# Side-chain swaps in a minibinder against a Paenibacillus MmcQ/YjbR protein

The target was an MmcQ/YjbR family DNA-binding protein from Paenibacillus.

Target sequence: MANHYDVYYKDNEFMNRIREIGLSFPGAEEKPDELGHITFKVKDKTFVRVGEREGVYSASLRTSKETQSFVLSDQSAPYYRTPYVGQHGWISVASDADIDWEHVKQLAEEAYLRTAPKKKKA

Starting binder: MTELERLAEEHYDRFPAYSDDYDAVMSFRGQIHNGEYTEEKARKLAVRFAKVPDKKARKMLQKLLKMLKELAPELAAERAAQ

This is the structural model for those sequences.
């Protein structure tokens, strides 16, 4: 049986950091998908997705198109438009870049808040 | 824009509640372009999409998956010809 997911459970600084972030939000759960990714979901909606290809990990964050445009305007930052789904605001960072994890946490929080169900009343 | 992309964007616009399924279609498309198609992935997506409760959204996702399955051998043949 091919089991690509083993790469996400080895001791790995990138995975440790993204898992800590993704699970820090109320109701967030880590789930494998059908395509060899690890996802972080709230109420079955994905706000962070993690992939691995040829030893390089990536984390993709479900931000708004406005946030994507702003973040990608900084050419010195390690973010890039997520391939194929990025037209709807997803941004990515790869494990071989110099990552500002506090900024990644802020973006993941936006992704979470955009994805989580709104409270019905105050 | 390819017909697959057009139909995927139509699904995204019409069925925002199923945006995760759109993401799965587009992610699989990317994997197919990278030579990472497997029948197991296609089968798992087929099972998932068959459970989508909205009939119109489900049928569009099943059509998109069929188009992805047809794309994979076409691209594999192109890579082999390089």

All structures and binding outcomes here were computed, and none was measured at the bench.

## Round 1: Y22->E

Predicted affinity after Y22->E turned out far lower than for the template, meaning the best design so far. In helix 2, Y22 had hydrogen-bonded to target Q87 and H88 and rested against H88. Glutamate is shorter and has no ring, which may explain why the variant found no reliable binding mode.

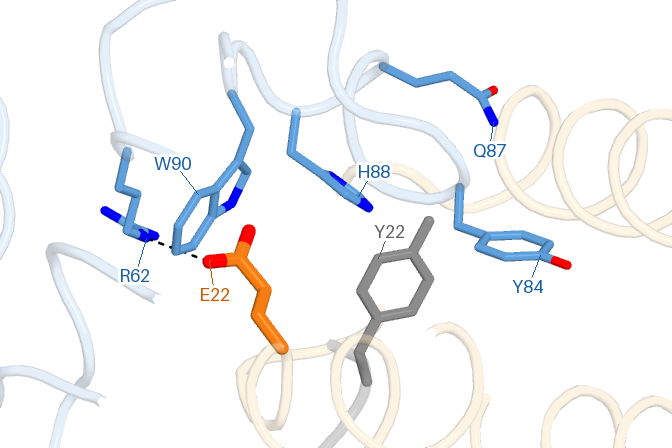
Y22->E near target R62, Y84, Q87, H88 and W90, with the old side chain gray, the new one orange and target residues blue. These views use one predicted model apiece and draw its polar contacts as dashes; some don't hold up in repeat predictions, and the text doesn't count them.

## Round 2: D20->T

It seemed that D20->T was very unfavorable to predicted binding. D20, in helix 2, had formed a salt bridge with target K41, packed against K45 and T46, and hydrogen-bonded to T46's side chain and backbone. A neutral threonine could hardly replace that carboxylate network, and the complex became uncertain.

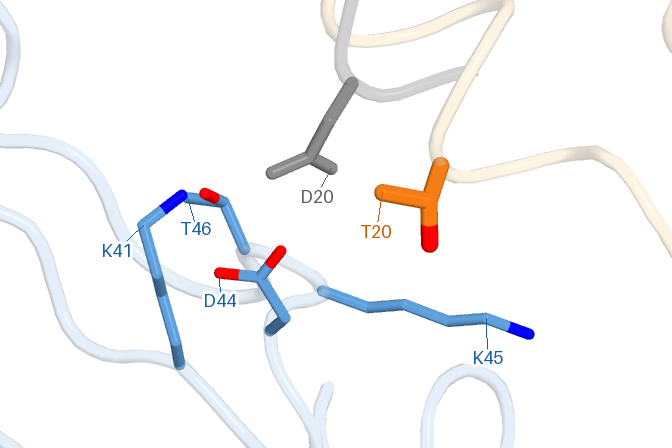
D20->T beside target K41, D44, K45 and T46.

## Round 3: Q31->L/L45->F

Q31->L/L45->F likely made a much poorer binder than the template. Q31 in helix 2 had hydrogen-bonded to the backbone of target L35, while L45 in helix 3 lay against target E34 and L35. Leucine's side chain cannot make that bond, and phenylalanine may have been too bulky. No dependable pose emerged, and either swap could have been responsible.

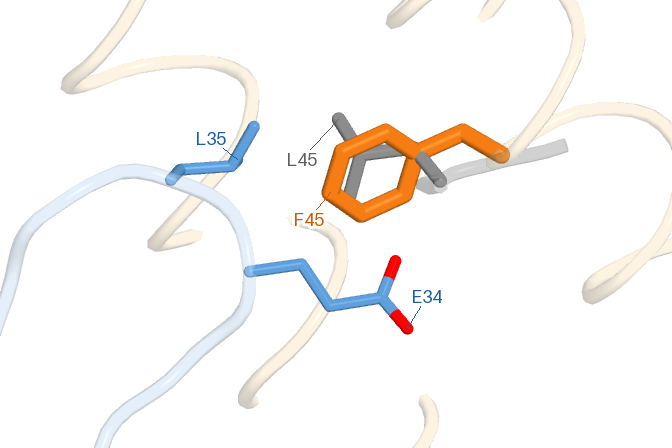
L45->F with target E34 and L35.

## Round 4: P16->W/A24->F

For P16->W/A24->F, the prediction was greatly weakened binding. Loop residue P16 had only grazed target K45, and A24 in helix 2 had grazed L35. The binder now sat differently: W16 packed against target Y84 and V85, with a backbone hydrogen bond to H88, while F24 found no lasting partner. The added bulk may not have fitted the original arrangement.

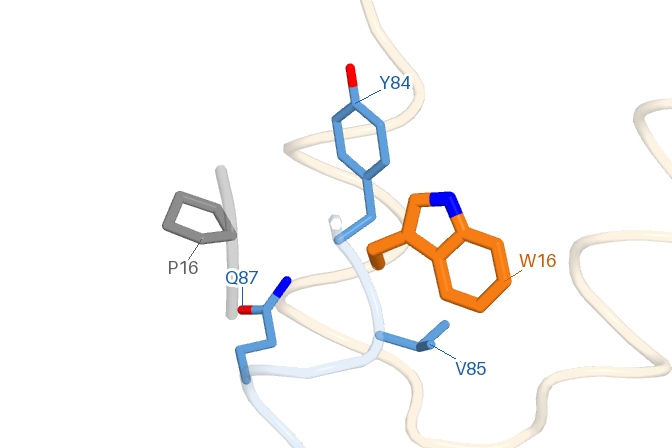
P16->W with target Y84, V85 and Q87, the old binder overlaid on the new pose.

## Round 5: F28->V/E36->K

Modelled affinity following F28->V/E36->K dropped sharply, with no trustworthy pose. F28 in helix 2 had covered target L35, and loop residue E36 had formed a salt bridge with target R53. Valine offered less hydrophobic surface and lysine reversed the charge, so both were plausible culprits.

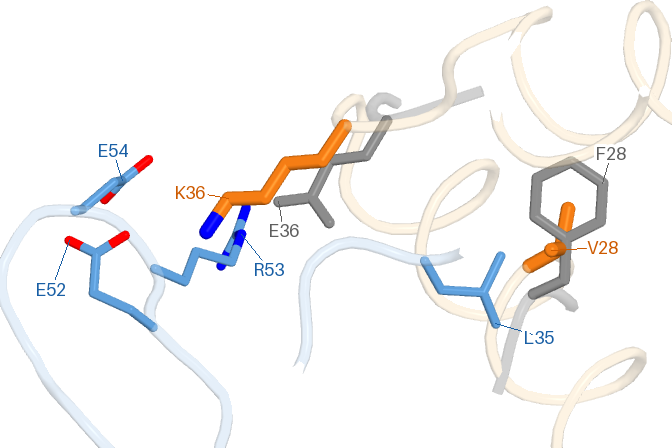
F28->V/E36->K overlaid on the template's pose, near target L35, E52, R53 and E54.

## Round 6: H11->G/S27->L

Placed in the template, H11->G/S27->L appeared favorable to predicted binding. Position 11, in helix 1, had no persistent target contact before or after. In helix 2, S27's hydrogen bond to target R49 gave way to L27 packing against R49 and V85. Leucine could plausibly cover both the valine and the aliphatic part of the arginine, though neither swap was tested alone.

Elsewhere, binder E9 gained packing with target Q87, and D23 gained packing with V85 and a hydrogen bond to H88. Binder Y22 lost its contacts with Q87 and H88. This variant became the template.

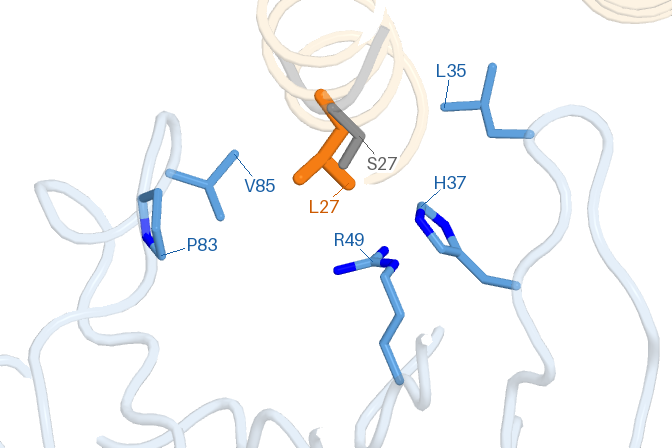
S27->L among target L35, H37, R49, P83 and V85.

## Round 7: S19->D

With S19->D, the binder was predicted to be much poorer than the template. S19, in helix 2, had brushed target K45 and R62. An acid might have been expected to suit those basic residues, but D19 held no stable contact and the pose shifted. Binder R29 gained packing with target Y84, while D20 lost its packing with T46. Disturbing the neighboring D20 may have been the cost.

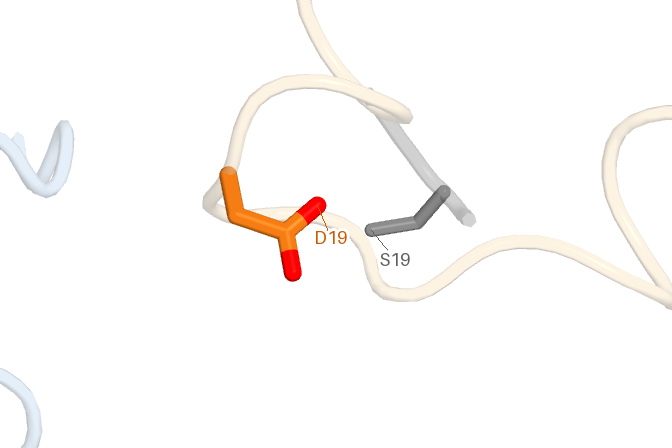
S19->D with the old binder overlaid on the new pose and no target residue close enough to draw.

## Round 8: A24->T/G30->S

The computed call for A24->T/G30->S was weaker binding. Both helix 2 positions went from glancing contact to packing, T24 against target L35 and S30 against Y84, and binder R29 also settled against Y84. The added contacts did not explain the loss, though crowding or the burial of polar hydroxyls might have contributed.

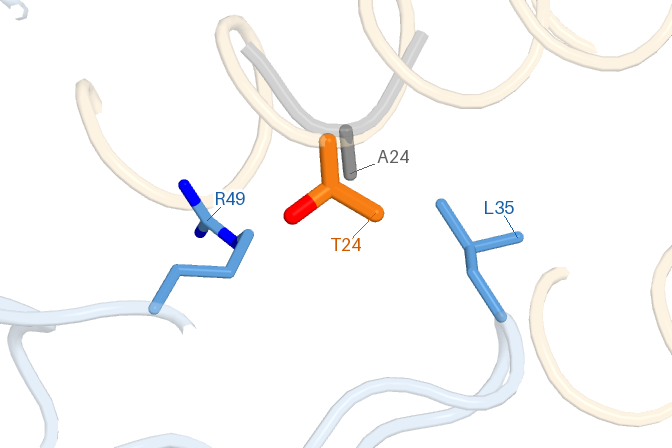
A24->T near target L35 and R49.

## Round 9: S19->D/N34->R

Predicted affinity after S19->D/N34->R came out far lower, and the binder could not be placed reliably. S19 had skimmed target K45 and R62, while N34 in helix 2 had leaned on target R53, where an arginine risked repulsion. Since S19->D had already been very costly alone, this said little about N34->R.

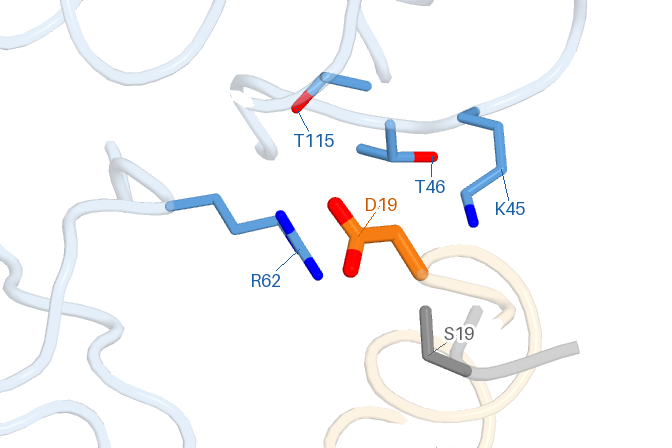
S19->D overlaid on the template's pose, near target K45, T46, R62 and T115.

## Round 10: L75->V

In the model, L75->V seemed favorable to binding. Neither side chain at this helix 4 position kept contact with the target. Binder N34 stopped packing against target R53, and binder R48 came near the similarly charged target K41, neither of which accounted for a gain. An indirect effect on helix packing was possible. The swap joined H11->G/S27->L in the template.

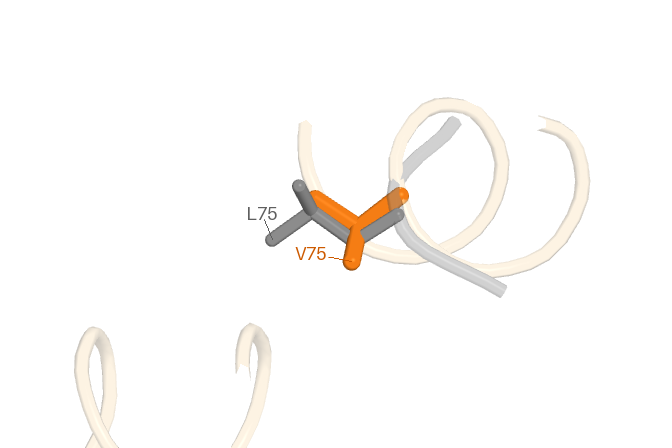
L75->V, with no target residue close enough to draw.

## Round 11: A17->E

A17->E gave a binder likely on par with the template. Like the alanine, the glutamate at this loop position only brushed target K45, forming no salt bridge. Binder S19 gained a hydrogen bond to K45 and N34 packed against target R53 again, with no clear predicted benefit. The swap was not kept.

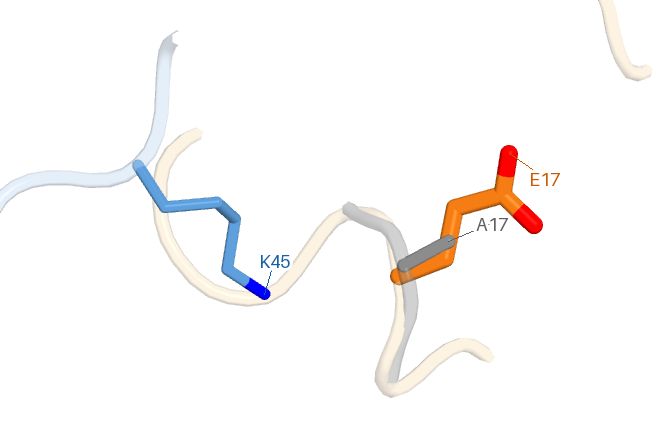
A17->E next to target K45.

## Round 12: L27->F

For L27->F, predicted binding was weakened relative to the template. F27 kept leucine's packing against target R49 and V85 and also reached W90. Binder Y12 gained a hydrogen bond to target R62, and Q31 gained one to H37. Those additions did not explain the decline, but a rigid ring may have fitted the space less comfortably than leucine.

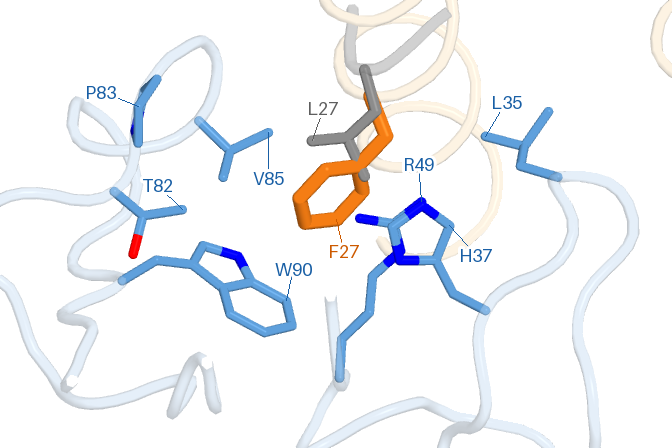
L27->F among target L35, H37, R49, T82, P83, V85 and W90.

## Round 13: S19->P/N34->R

Computed affinity following S19->P/N34->R fell steeply. Both original residues had only skimmed the target. In a shifted pose, P19 packed against target R62, and R34 lay against target R53, bringing positive charges together. Binder P16 lost its backbone hydrogen bond to target K45, and D23 lost its bonds to H88 and W90. Proline's backbone constraint, charge repulsion or both could have displaced the binder.

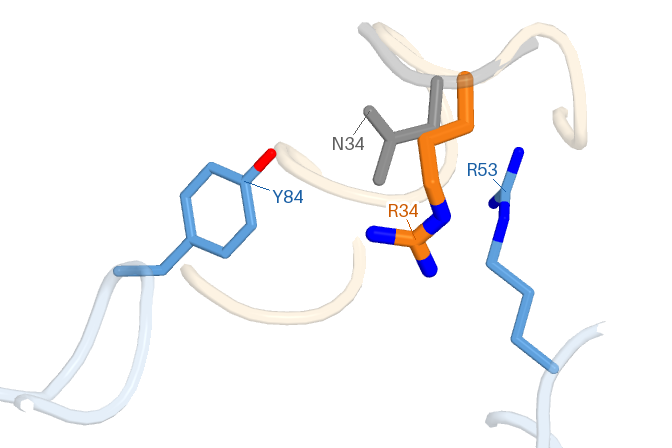
N34->R beside target R53 and Y84.

## Round 14: E36->R

E36->R appeared highly unfavorable to modelled binding and left no credible pose. It replaced the loop's salt-bridge partner for target R53 with another positive charge. This single swap supported the idea that the charge reversal had also hurt in round 5.

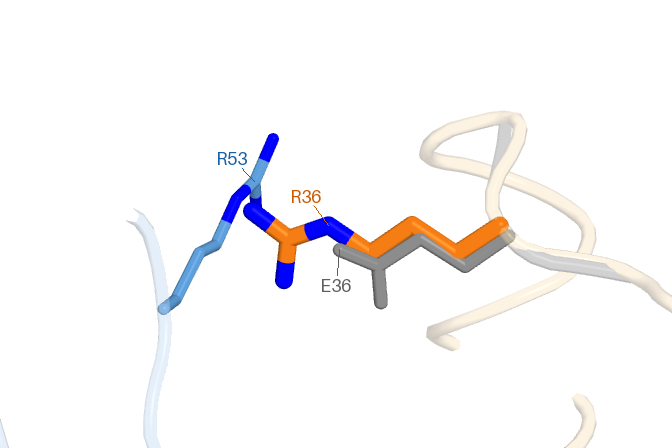
E36->R overlaid on the template's pose, with target R53.

## Round 15: A24->V

A24->V likely produced a far poorer binder, with no well-defined complex. A24 had only just reached target L35, yet even this modest hydrophobic enlargement was costly. The phenylalanine and threonine variants had also lost ground, albeit with accompanying swaps, suggesting that position 24 needed to stay small.

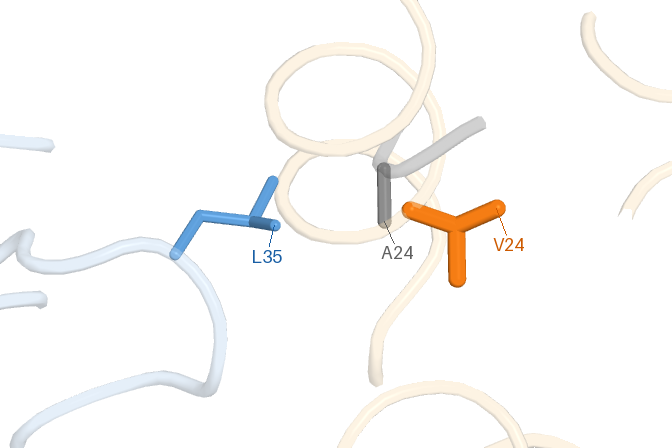
A24->V overlaid on the template's pose, with target L35.

## Round 16: D23->K

The prediction for D23->K was severely weakened binding. D23, in helix 2, had packed against target V85 and hydrogen-bonded to H88 and W90. Lysine is longer, positive and unable to accept hydrogen bonds from ring NH groups, which probably explained the lack of a convincing pose.

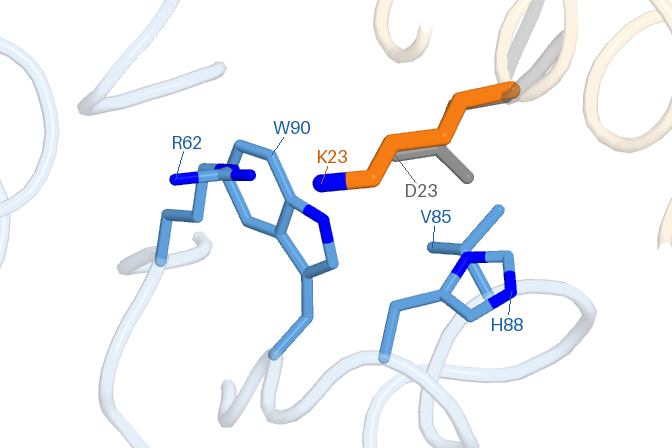
D23->K overlaid on the template's pose, near target R62, V85, H88 and W90.

## Round 17: M26->Y/L45->Y

Predicted affinity after M26->Y/L45->Y was lower. In helix 2, M26 had lightly touched target Y84, V85 and Q87, whereas Y26 packed against Y84 and H88. Y45 kept contact with target L35 but gave up E34.

Binder K44 gained packing with L35, but F28 lost it, and E9 lost its hydrogen bond and packing with target Q87. The larger rings may have displaced useful neighbors, though their separate effects were unknown.

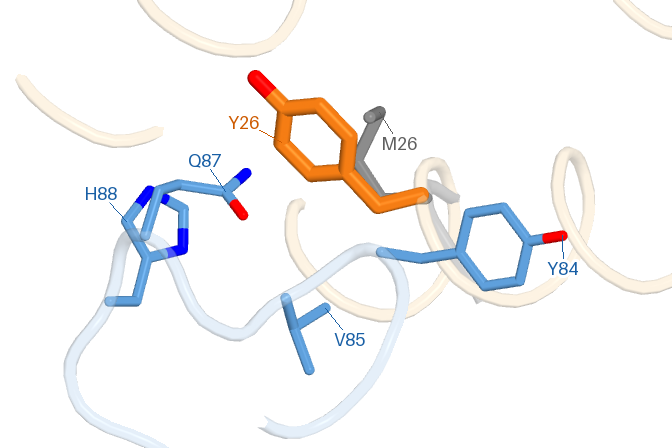
M26->Y with target Y84, V85, Q87 and H88.

## Round 18: Q31->R

It seemed that Q31->R, placed in the template, was strongly unfavorable to predicted binding. No reliable pose remained to show a replacement for Q31's hydrogen bond to the target L35 backbone. Together with the leucine variant in round 3, this suggested that glutamine's particular reach and neutral amide mattered.

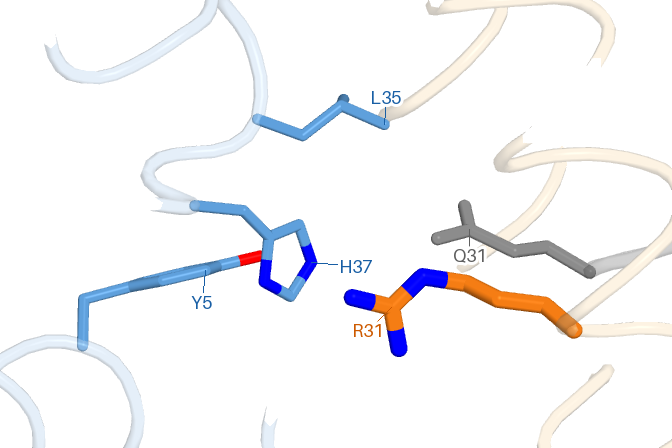
Q31->R near target Y5, L35 and H37.

## The final design and what the target favored

The best design carried H11->G/S27->L/L75->V and was predicted to bind far better than the starting binder, with a confidently modelled interface.

Final binder: MTELERLAEEGYDRFPAYSDDYDAVMLFRGQIHNGEYTEEKARKLAVRFAKVPDKKARKMLQKLLKMLKELAPEVAAERAAQ

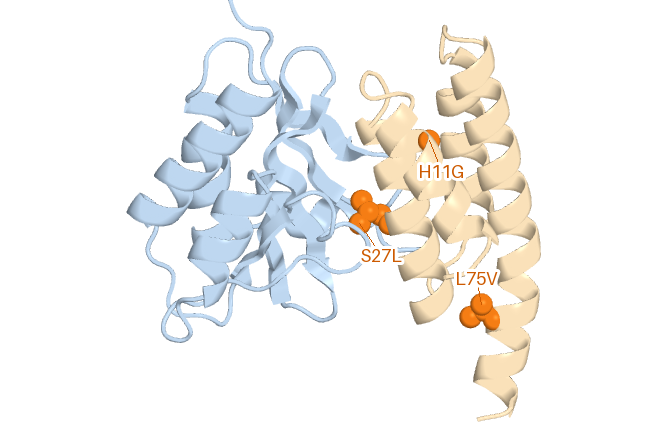
The whole final complex, with the target pale blue, the binder pale orange and the side chains that differ from the start as orange spheres.

The predictions favored acids at three binder positions: D20 against target K41, K45 and T46, D23 against H88 and W90, and E36 against R53. They also favored Q31 for its bond to the target L35 backbone, and leucine over phenylalanine at binder position 27, against R49 and V85.

Binder F28, K41 and L45 covered target L35, while K44, L45 and R48 met target E34, the arginine through a salt bridge. Binder E9 engaged target Q87 and H88, Y12 packed against H88, and P16's backbone bonded to target K45. None of these positions was swapped alone, so their individual importance remained uncertain.

The predictions argued against removing or reversing those three acidic charges, enlarging A24, putting aspartate at position 19, or trading Y22 for glutamate, although that last swap was tested only while Y22 still engaged Q87 and H88. Every variant that introduced an aromatic ring also fared worse. Overall, they favored well-matched polar groups around moderately sized hydrophobic side chains, with more contact giving no assurance of tighter predicted binding.